User: Which surface of S-adenosylmethionine decarboxylase does this nanobody cover?

Target: MIYHKHLLVNAKVNNPINTEESGIEFLKNLVNQINMKIIKGPFASYVDAPGNRGLTAIVMIETSHIAFHIWDELDPALIQFDLYTCGQLDLDAVLKTFGSQFDIKEIDWVLFDRESGFVVEAQSS

Starting binder: DVQLVESGGGLVQPGGSLRLSCAASGDIFSIIWMGWYRQAPGKQRELVATIIGDDIIKYADSVKGRFTISRDNAKNTVYLQMNSLRPEDTAVYYCNALIKLRDGRYRLYWGQGTLVTVSS

Here is the predicted structure of the unmutated complex.
């Protein structure tokens, strides 16, 4: 069965990832925890420009992609994360991986079913 | 809805021990993580310890070896055993949990806090 799921997460954390290697490691671990397979990457780039410092990381998986951005000049730091998949999504595993990696102060998310538009399947309150 | 209720705070001498409890009740399908943050006067709230899923445990560096987090899954209760307490552990300790509700929503909850004072 083919799904059309798109998860968006907004989180505020005290211990952001700020190295390209750690961003790559996080994505590898996440893909493993949600039982998916990497096709390409992960790739990461850190922008070290005052006022706009942050990490971008992305990976292509068999069932589509995962990407995130972290702005670490904010206190707490801001994470914007997206995961698109045509497979089943273990949202519990995604959230547990976030909890394991980060000291989370706030987390907000929405899961869309995108087959026929933007239908909210589930969300944080 | 869900409530988190902390207990076990109080006044203790340096080197002493306290055990905090936090009970979650209400519309709980499952608990994604559950644990403790603290906020000292004039400081930001910070992570102390958390249990993620069934068995992944995180501690702040400042409490490793002195504090132990545990959970009773049947009671949806998390415990923090605090040994070798120091004046810098003085704070309001807040229970925190990410909970999956029975309708499938996930929500982050905070307790009201319990005061721990470590003083001679």
């Amino acid at each position: 069965m083919i799904y059309h799921k798109h998860l968006l997460v907004n989180a505020k954390v005290n211990n952001p990832i700020n190295t390209e290697e750690s961003g790559i490691e996080f994505l590898k671990n996440l893909v493993n925890q949600i039982n998916m397979k990497i096709i390409k990457g992960p790739f990461a780039s850190y922008v070290d420009a005052p006022g706009n410092r942050g990490l971008t990381a992305i990976v292509m998986i068999e069932t589509s992609h995962i990407a995130f951005h972290i702005w670490d000049e904010l206190d707490p730091a801001l994470i914007q994360f997206d995961l698109y998949t045509c497979g089943q999504l273990d949202l519990d595993a995604v959230l547990k991986t976030f909890g394991s990696q980060f000291d989370i102060k706030e987390i907000d998310w929405v899961l869309f079913d995108r087959e026929s538009g933007f239908v909210v399947e589930a969300q944080s309150s | 809805d869900v409530q988190l209720v902390e207990s076990g705070g109080g006044l203790v001498q340096p080197g002493g021990s306290l055990r905090l409890s936090c009970a979650a009740s209400g519309d709980i399908f499952s608990i994604i993580w559950m644990g403790w943050y603290r906020q000292a006067p004039g400081k930001q709230r910070e992570l102390v310890a958390t249990i993620i899923g069934d068995d992944i445990i995180k501690y702040a560096d400042s409490v490793k070896g002195r504090f132990t987090i545990s959970r009773d899954n049947a009671k949806n209760t998390v415990y923090l055993q605090m040994n070798s307490l120091r004046p810098e552990d003085t704070a309001v300790y807040y229970c925190n949990a990410l909970i999956k509700l029975r309708d499938g929503r996930y929500r982050l909850y905070w307790g009201q806090g319990t005061l721990v004072t470590v003083s001679s």

Model: It covers the target's helix from L91 to Q101, the loop after it, and the strand carrying K105 to W109. Numbering is sequential along each chain, without an antibody scheme. All structures and effects on binding here are computed, not measured.

User: Is binding lost with I56T in the first round?

Model: No, it's predicted to be preserved. Either side chain at this CDR2 position only grazes target S100. The starting sequence remains the working design.

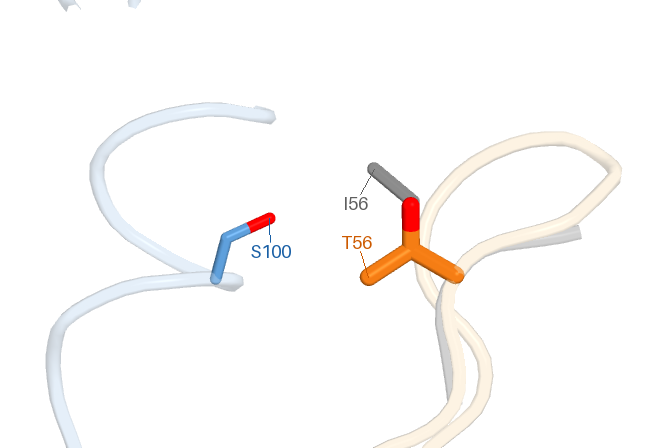
I56T beside target S100, with the old side chain gray, the new one orange and the target blue. The close-ups each come from a single predicted structure, whose polar contacts are dashed; a bond that most other predictions lack is treated as absent in the text.

User: Could I52Q give the binder a tighter hold?

Model: No, the predicted hold is far looser. I52 in CDR2 rests against target K96, G99 and S100, and with glutamine no reliable binding pose emerges. A polar amide probably suits this helix face poorly, so isoleucine stays.

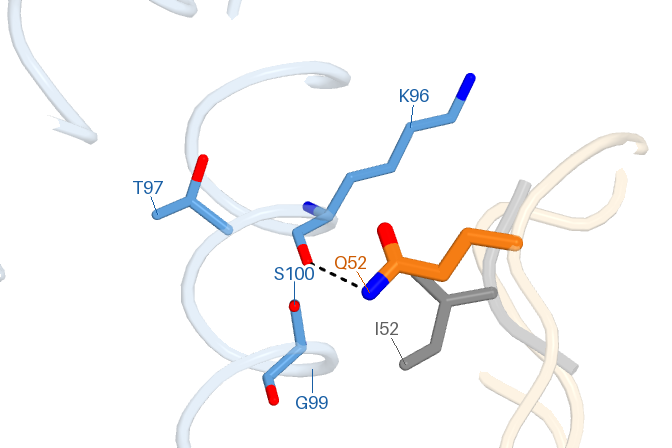
I52Q with target K96, T97, G99 and S100.

User: Summarise the binding consequence of W33G.

Model: Greatly reduced binding is predicted. W33 in CDR1 lies on target G99 and I104, and the variant cannot be placed with confidence. The broad ring likely fills the space over G99, which has no side chain. Tryptophan stays.

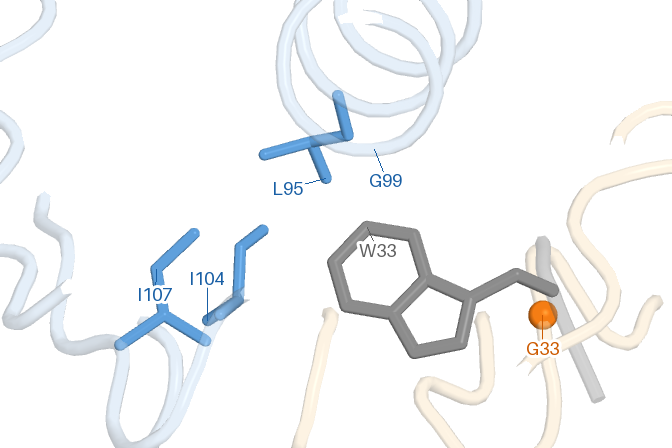
W33G with target L95, G99, I104 and I107.

User: Is the binder worse than the working design after I56T/K58R/L98Y/R105L?

Model: No, it's predicted to bind better, and it becomes the working design. In CDR3, Y98 keeps leucine's contact with target L95, reaches target I107 and hydrogen-bonds to target W109. In CDR2, R58 bonds to the backbone of target S100 and Q101, whereas lysine bonds to that of G99 and F102 and forms a salt bridge with target D103. Binder residues 56 and 105 still only brush the surface.

Elsewhere, framework Y37 moves its hydrogen bond from target I104 to D103, binder L47 leaves target D103, and binder K100 loses its salt bridge to target D92. The tyrosine's reach may help, but no single mutation can take the credit.

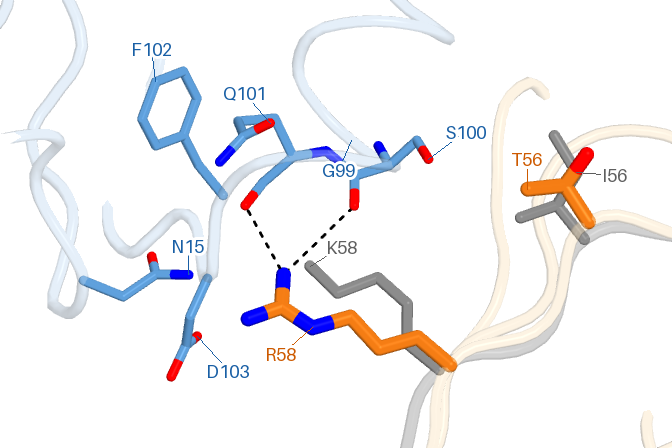
K58R and I56T with target N15 and G99 through D103.

User: What's the effect of I52Q/R58H/K100H/L105Q?

Model: Negative, and strongly so in the prediction. Binder Q52 keeps target S100 but loses K96 and G99. Binder H58 and Q105 make no lasting contact, while H100, like the lysine, only skims target D92. I52Q is damaging alone and plausibly contributes here. None of these is kept.

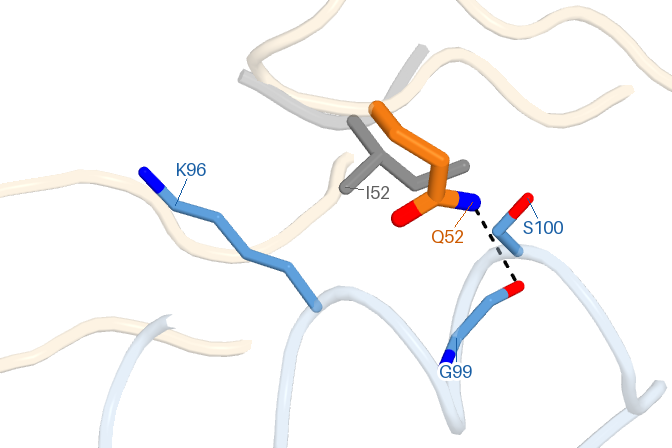
I52Q with target K96, G99 and S100.

User: Is binding lost with Y106H?

Model: Yes, predicted binding declines. Y106 in CDR3 sits against target L91, D92, L95 and W109 and hydrogen-bonds to D92. Histidine touches target W109 and S124 but gives up the helix, probably because its smaller ring cannot span both surfaces. Tyrosine stays.

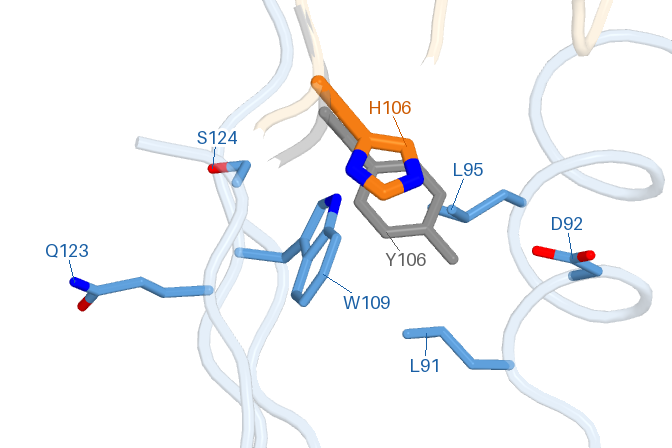
Y106H with target L91, D92, L95, W109 and S124.

User: Could I52V tighten the hold?

Model: Yes, a tighter hold is predicted, and I52V joins the working design. Valine meets the same target residues, K96, G99 and S100. In the framework, L47 regains target D103, while R45 comes near the like charge of target K105. A smaller nonpolar group may fit more comfortably, though the contacts don't clearly explain the gain.

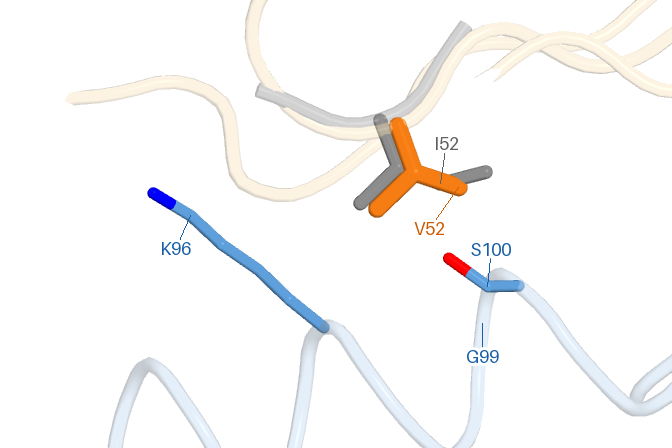
I52V with target K96, G99 and S100.

User: Summarise what R102L does to binding.

Model: Predicted binding is essentially unaltered. Neither arginine nor leucine at this CDR3 position keeps contact with the target, and the mutation isn't carried forward.

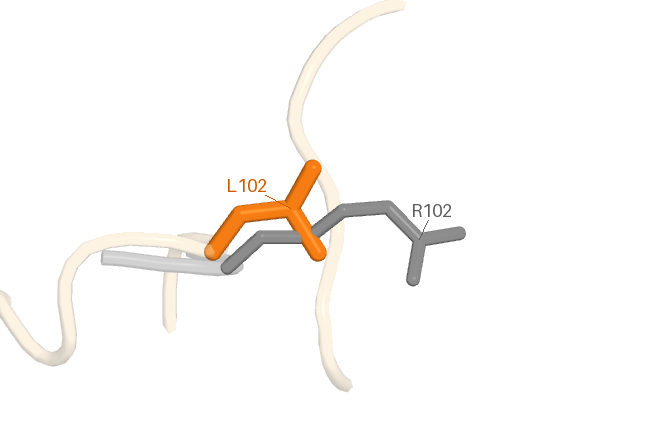
R102L, with no target residue near enough to draw.

User: Is it a worse binder after Y98H?

Model: Yes, it's predicted to bind far worse. Histidine still lies against target L95 and I107, but the hydrogen bond to target W109 disappears. New bonds from binder Y37, R45 and R107 don't compensate, which suggests that tyrosine's length and hydroxyl matter. Y98 stays.

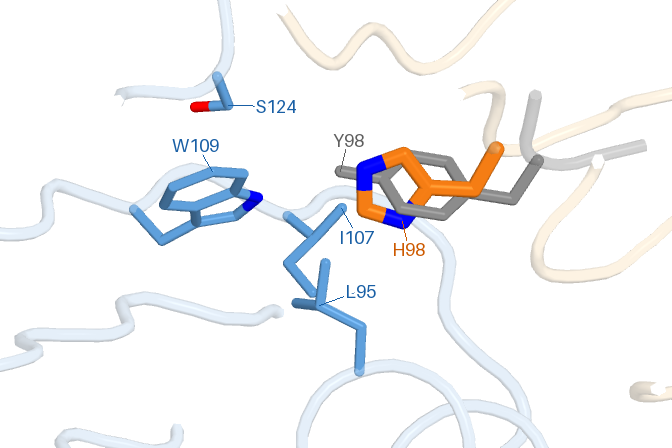
Y98H with target L95, I107, W109 and S124.

User: What's the effect of I32M/Y98R/Y106L/L108I?

Model: Negative, with a large predicted loss and no dependable pose. The set replaces two CDR3 tyrosines that hydrogen-bond to target W109 and D92. It also alters binder I32, on target L95 and K96, and the marginal binder L108. Losing both rings is a plausible cause, but this round can't separate the mutations. All are dropped.

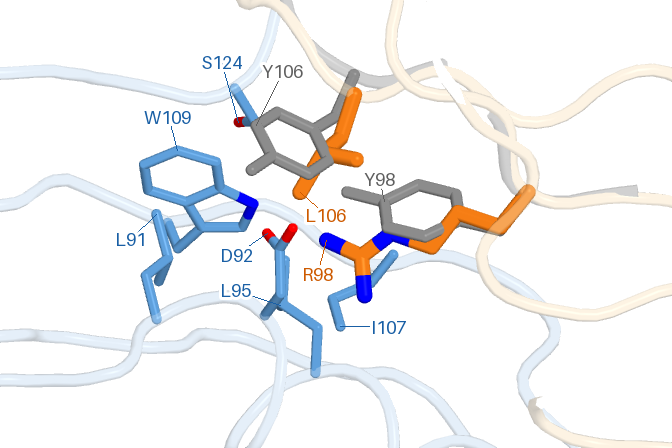
Y106L and Y98R laid onto the earlier design's pose, with target D92, L95, I107 and W109.

User: Is binding lost with W33N?

Model: Yes, predicted binding falls sharply, and the binder's placement becomes uncertain. Like glycine, asparagine seems too small to replace the ring over target G99 and I104. The working design keeps W33.

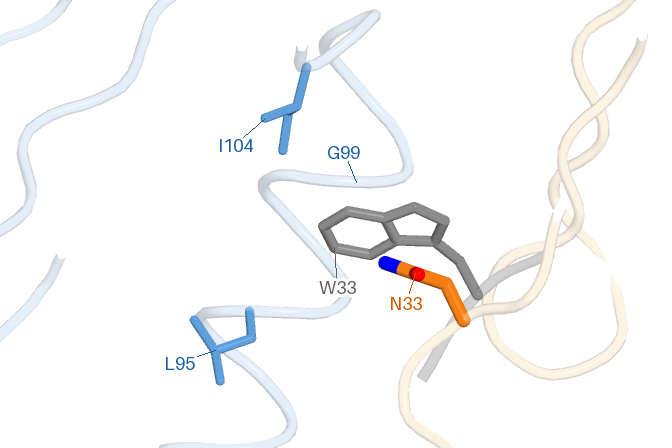
W33N with target L95, G99 and I104.

User: Could R58Y give a tighter hold?

Model: No, a looser one is expected. In the working design, R58 bonds to the backbone of target S100 and F102, while tyrosine finds no stable partner. A flexible, positive hydrogen-bond donor probably suits the carbonyls at this helix end, so arginine stays.

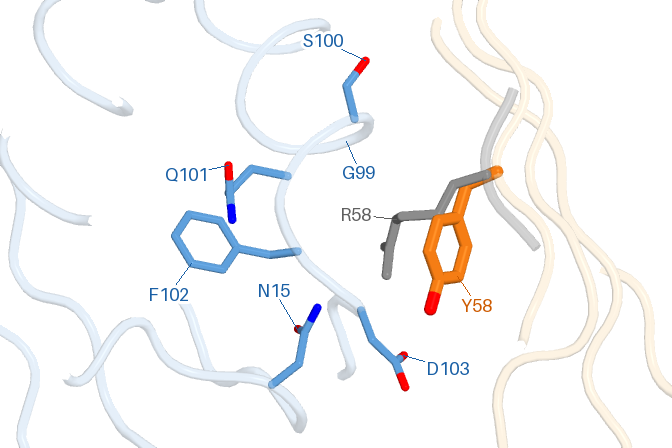
R58Y with target N15 and G99 through D103.

User: Summarise the consequence of I32L/G53I/R58A/L108K.

Model: Much reduced binding is predicted, and the set is dropped. Binder L32 keeps target L95 and K96, binder I53 leans on target K96, and binder K108 bonds to the backbone of target K105. However, binder A58 loses arginine's hydrogen bonds, and binder Y98 leaves target L95. Those losses or the added bulk at 53 could be responsible.

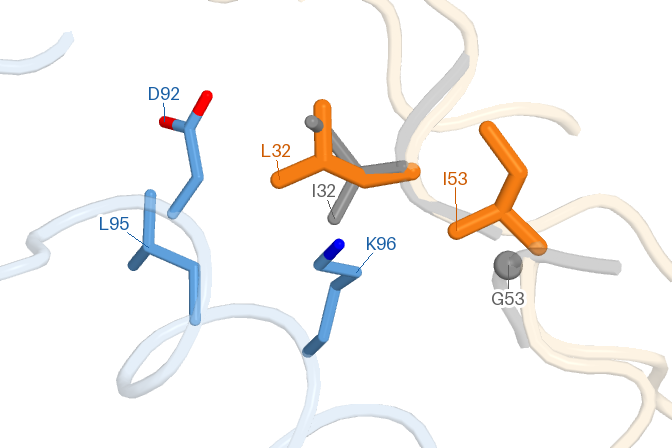
I32L and G53I with target D92, L95 and K96.

User: Is the binder worse after I32L alone?

Model: No, it's predicted to bind better, and this becomes the working design. Leucine in CDR1 adds target D92 to its contacts with L95 and K96, although binder Y98 again leaves target L95. Leucine's shape may follow the helix better, and the previous round's loss likely involves the other mutations.

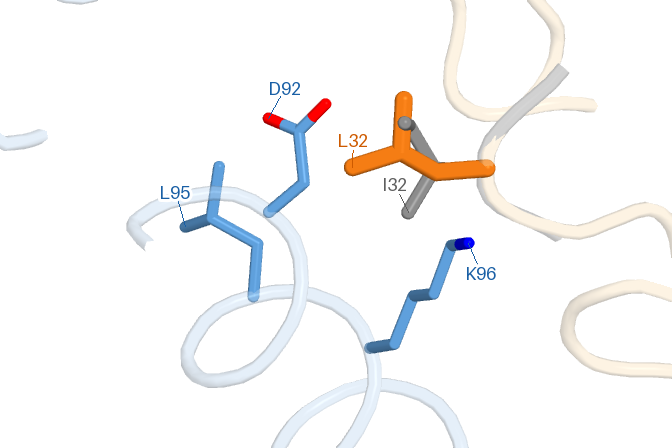
I32L with target D92, L95 and K96.

User: What's the effect of L32V/W33F/V52F/R107K?

Model: Negative: predicted binding is far worse, with no trustworthy pose. Three binder residues on the target helix change together, with 32 and 33 shrinking and 52 growing, which probably spoils the fit. Binder R107 only brushes target S125 beforehand. No single cause is isolated, and the working design stands.

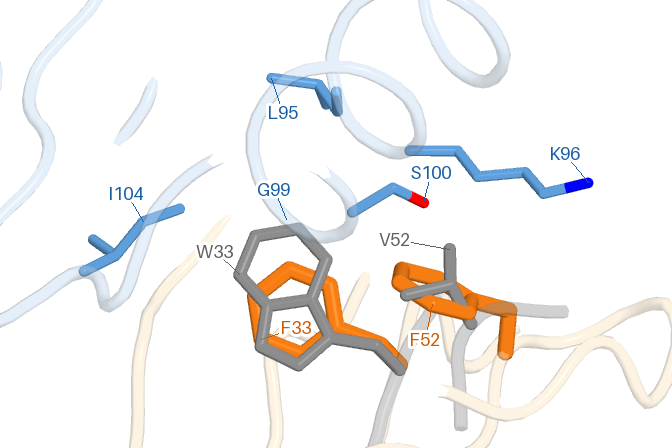
V52F and W33F with target L95, K96, G99, S100 and I104.

User: Is binding lost with Y98V?

Model: Yes, predicted binding declines steeply. Valine loses the packing against target I107 and the hydrogen bond to target W109, which it hardly reaches. As with histidine, the side chain appears too short, so Y98 stays.

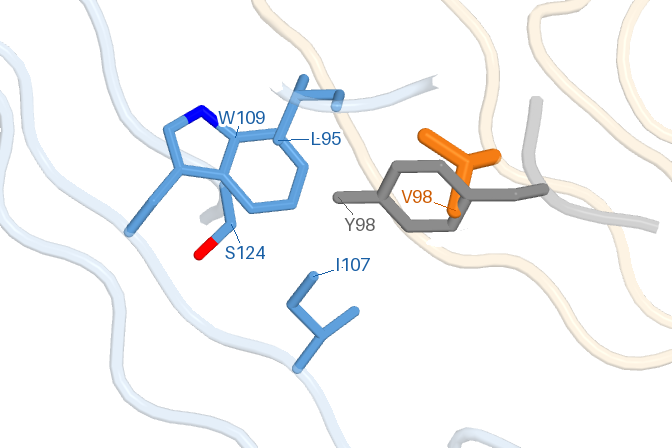
Y98V with target L95, I107, W109 and S124.

User: Which design is best overall?

Model: The one carrying I32L/I52V/I56T/K58R/L98Y/R105L. It has a confidently modelled interface and is predicted to bind far better than the start.

Its sequence: DVQLVESGGGLVQPGGSLRLSCAASGDIFSILWMGWYRQAPGKQRELVATIVGDDTIRYADSVKGRFTISRDNAKNTVYLQMNSLRPEDTAVYYCNAYIKLRDGLYRLYWGQGTLVTVSS

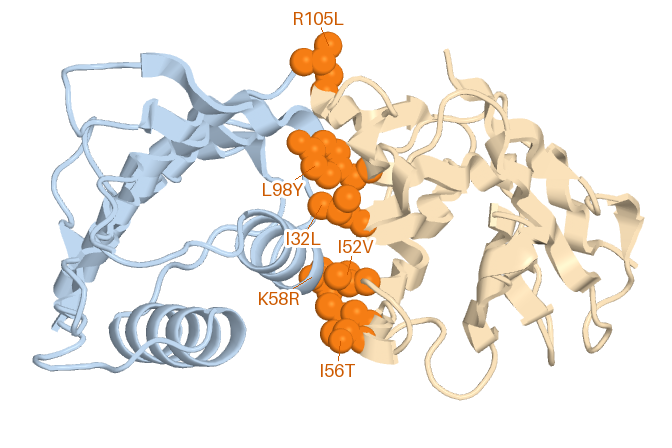
The final complex, with the target pale blue, the binder pale orange and the changed side chains as orange spheres.

User: What does this target want from a binder?

Model: The predictions favor a closely fitted nonpolar surface along its helix: leucine at binder position 32, tryptophan at 33 and a compact valine at 52. They also favor two CDR3 tyrosines that both pack and hydrogen-bond, Y98 bonding to target W109 and Y106 to target D92. Arginine at binder position 58 suits the backbone at the helix end.

They disfavor small replacements at binder position 33, glutamine at 52, tyrosine at 58, and shorter side chains at 98 or 106. The single mutations at binder positions 56 and 102, which have little or no target contact, make little predicted difference.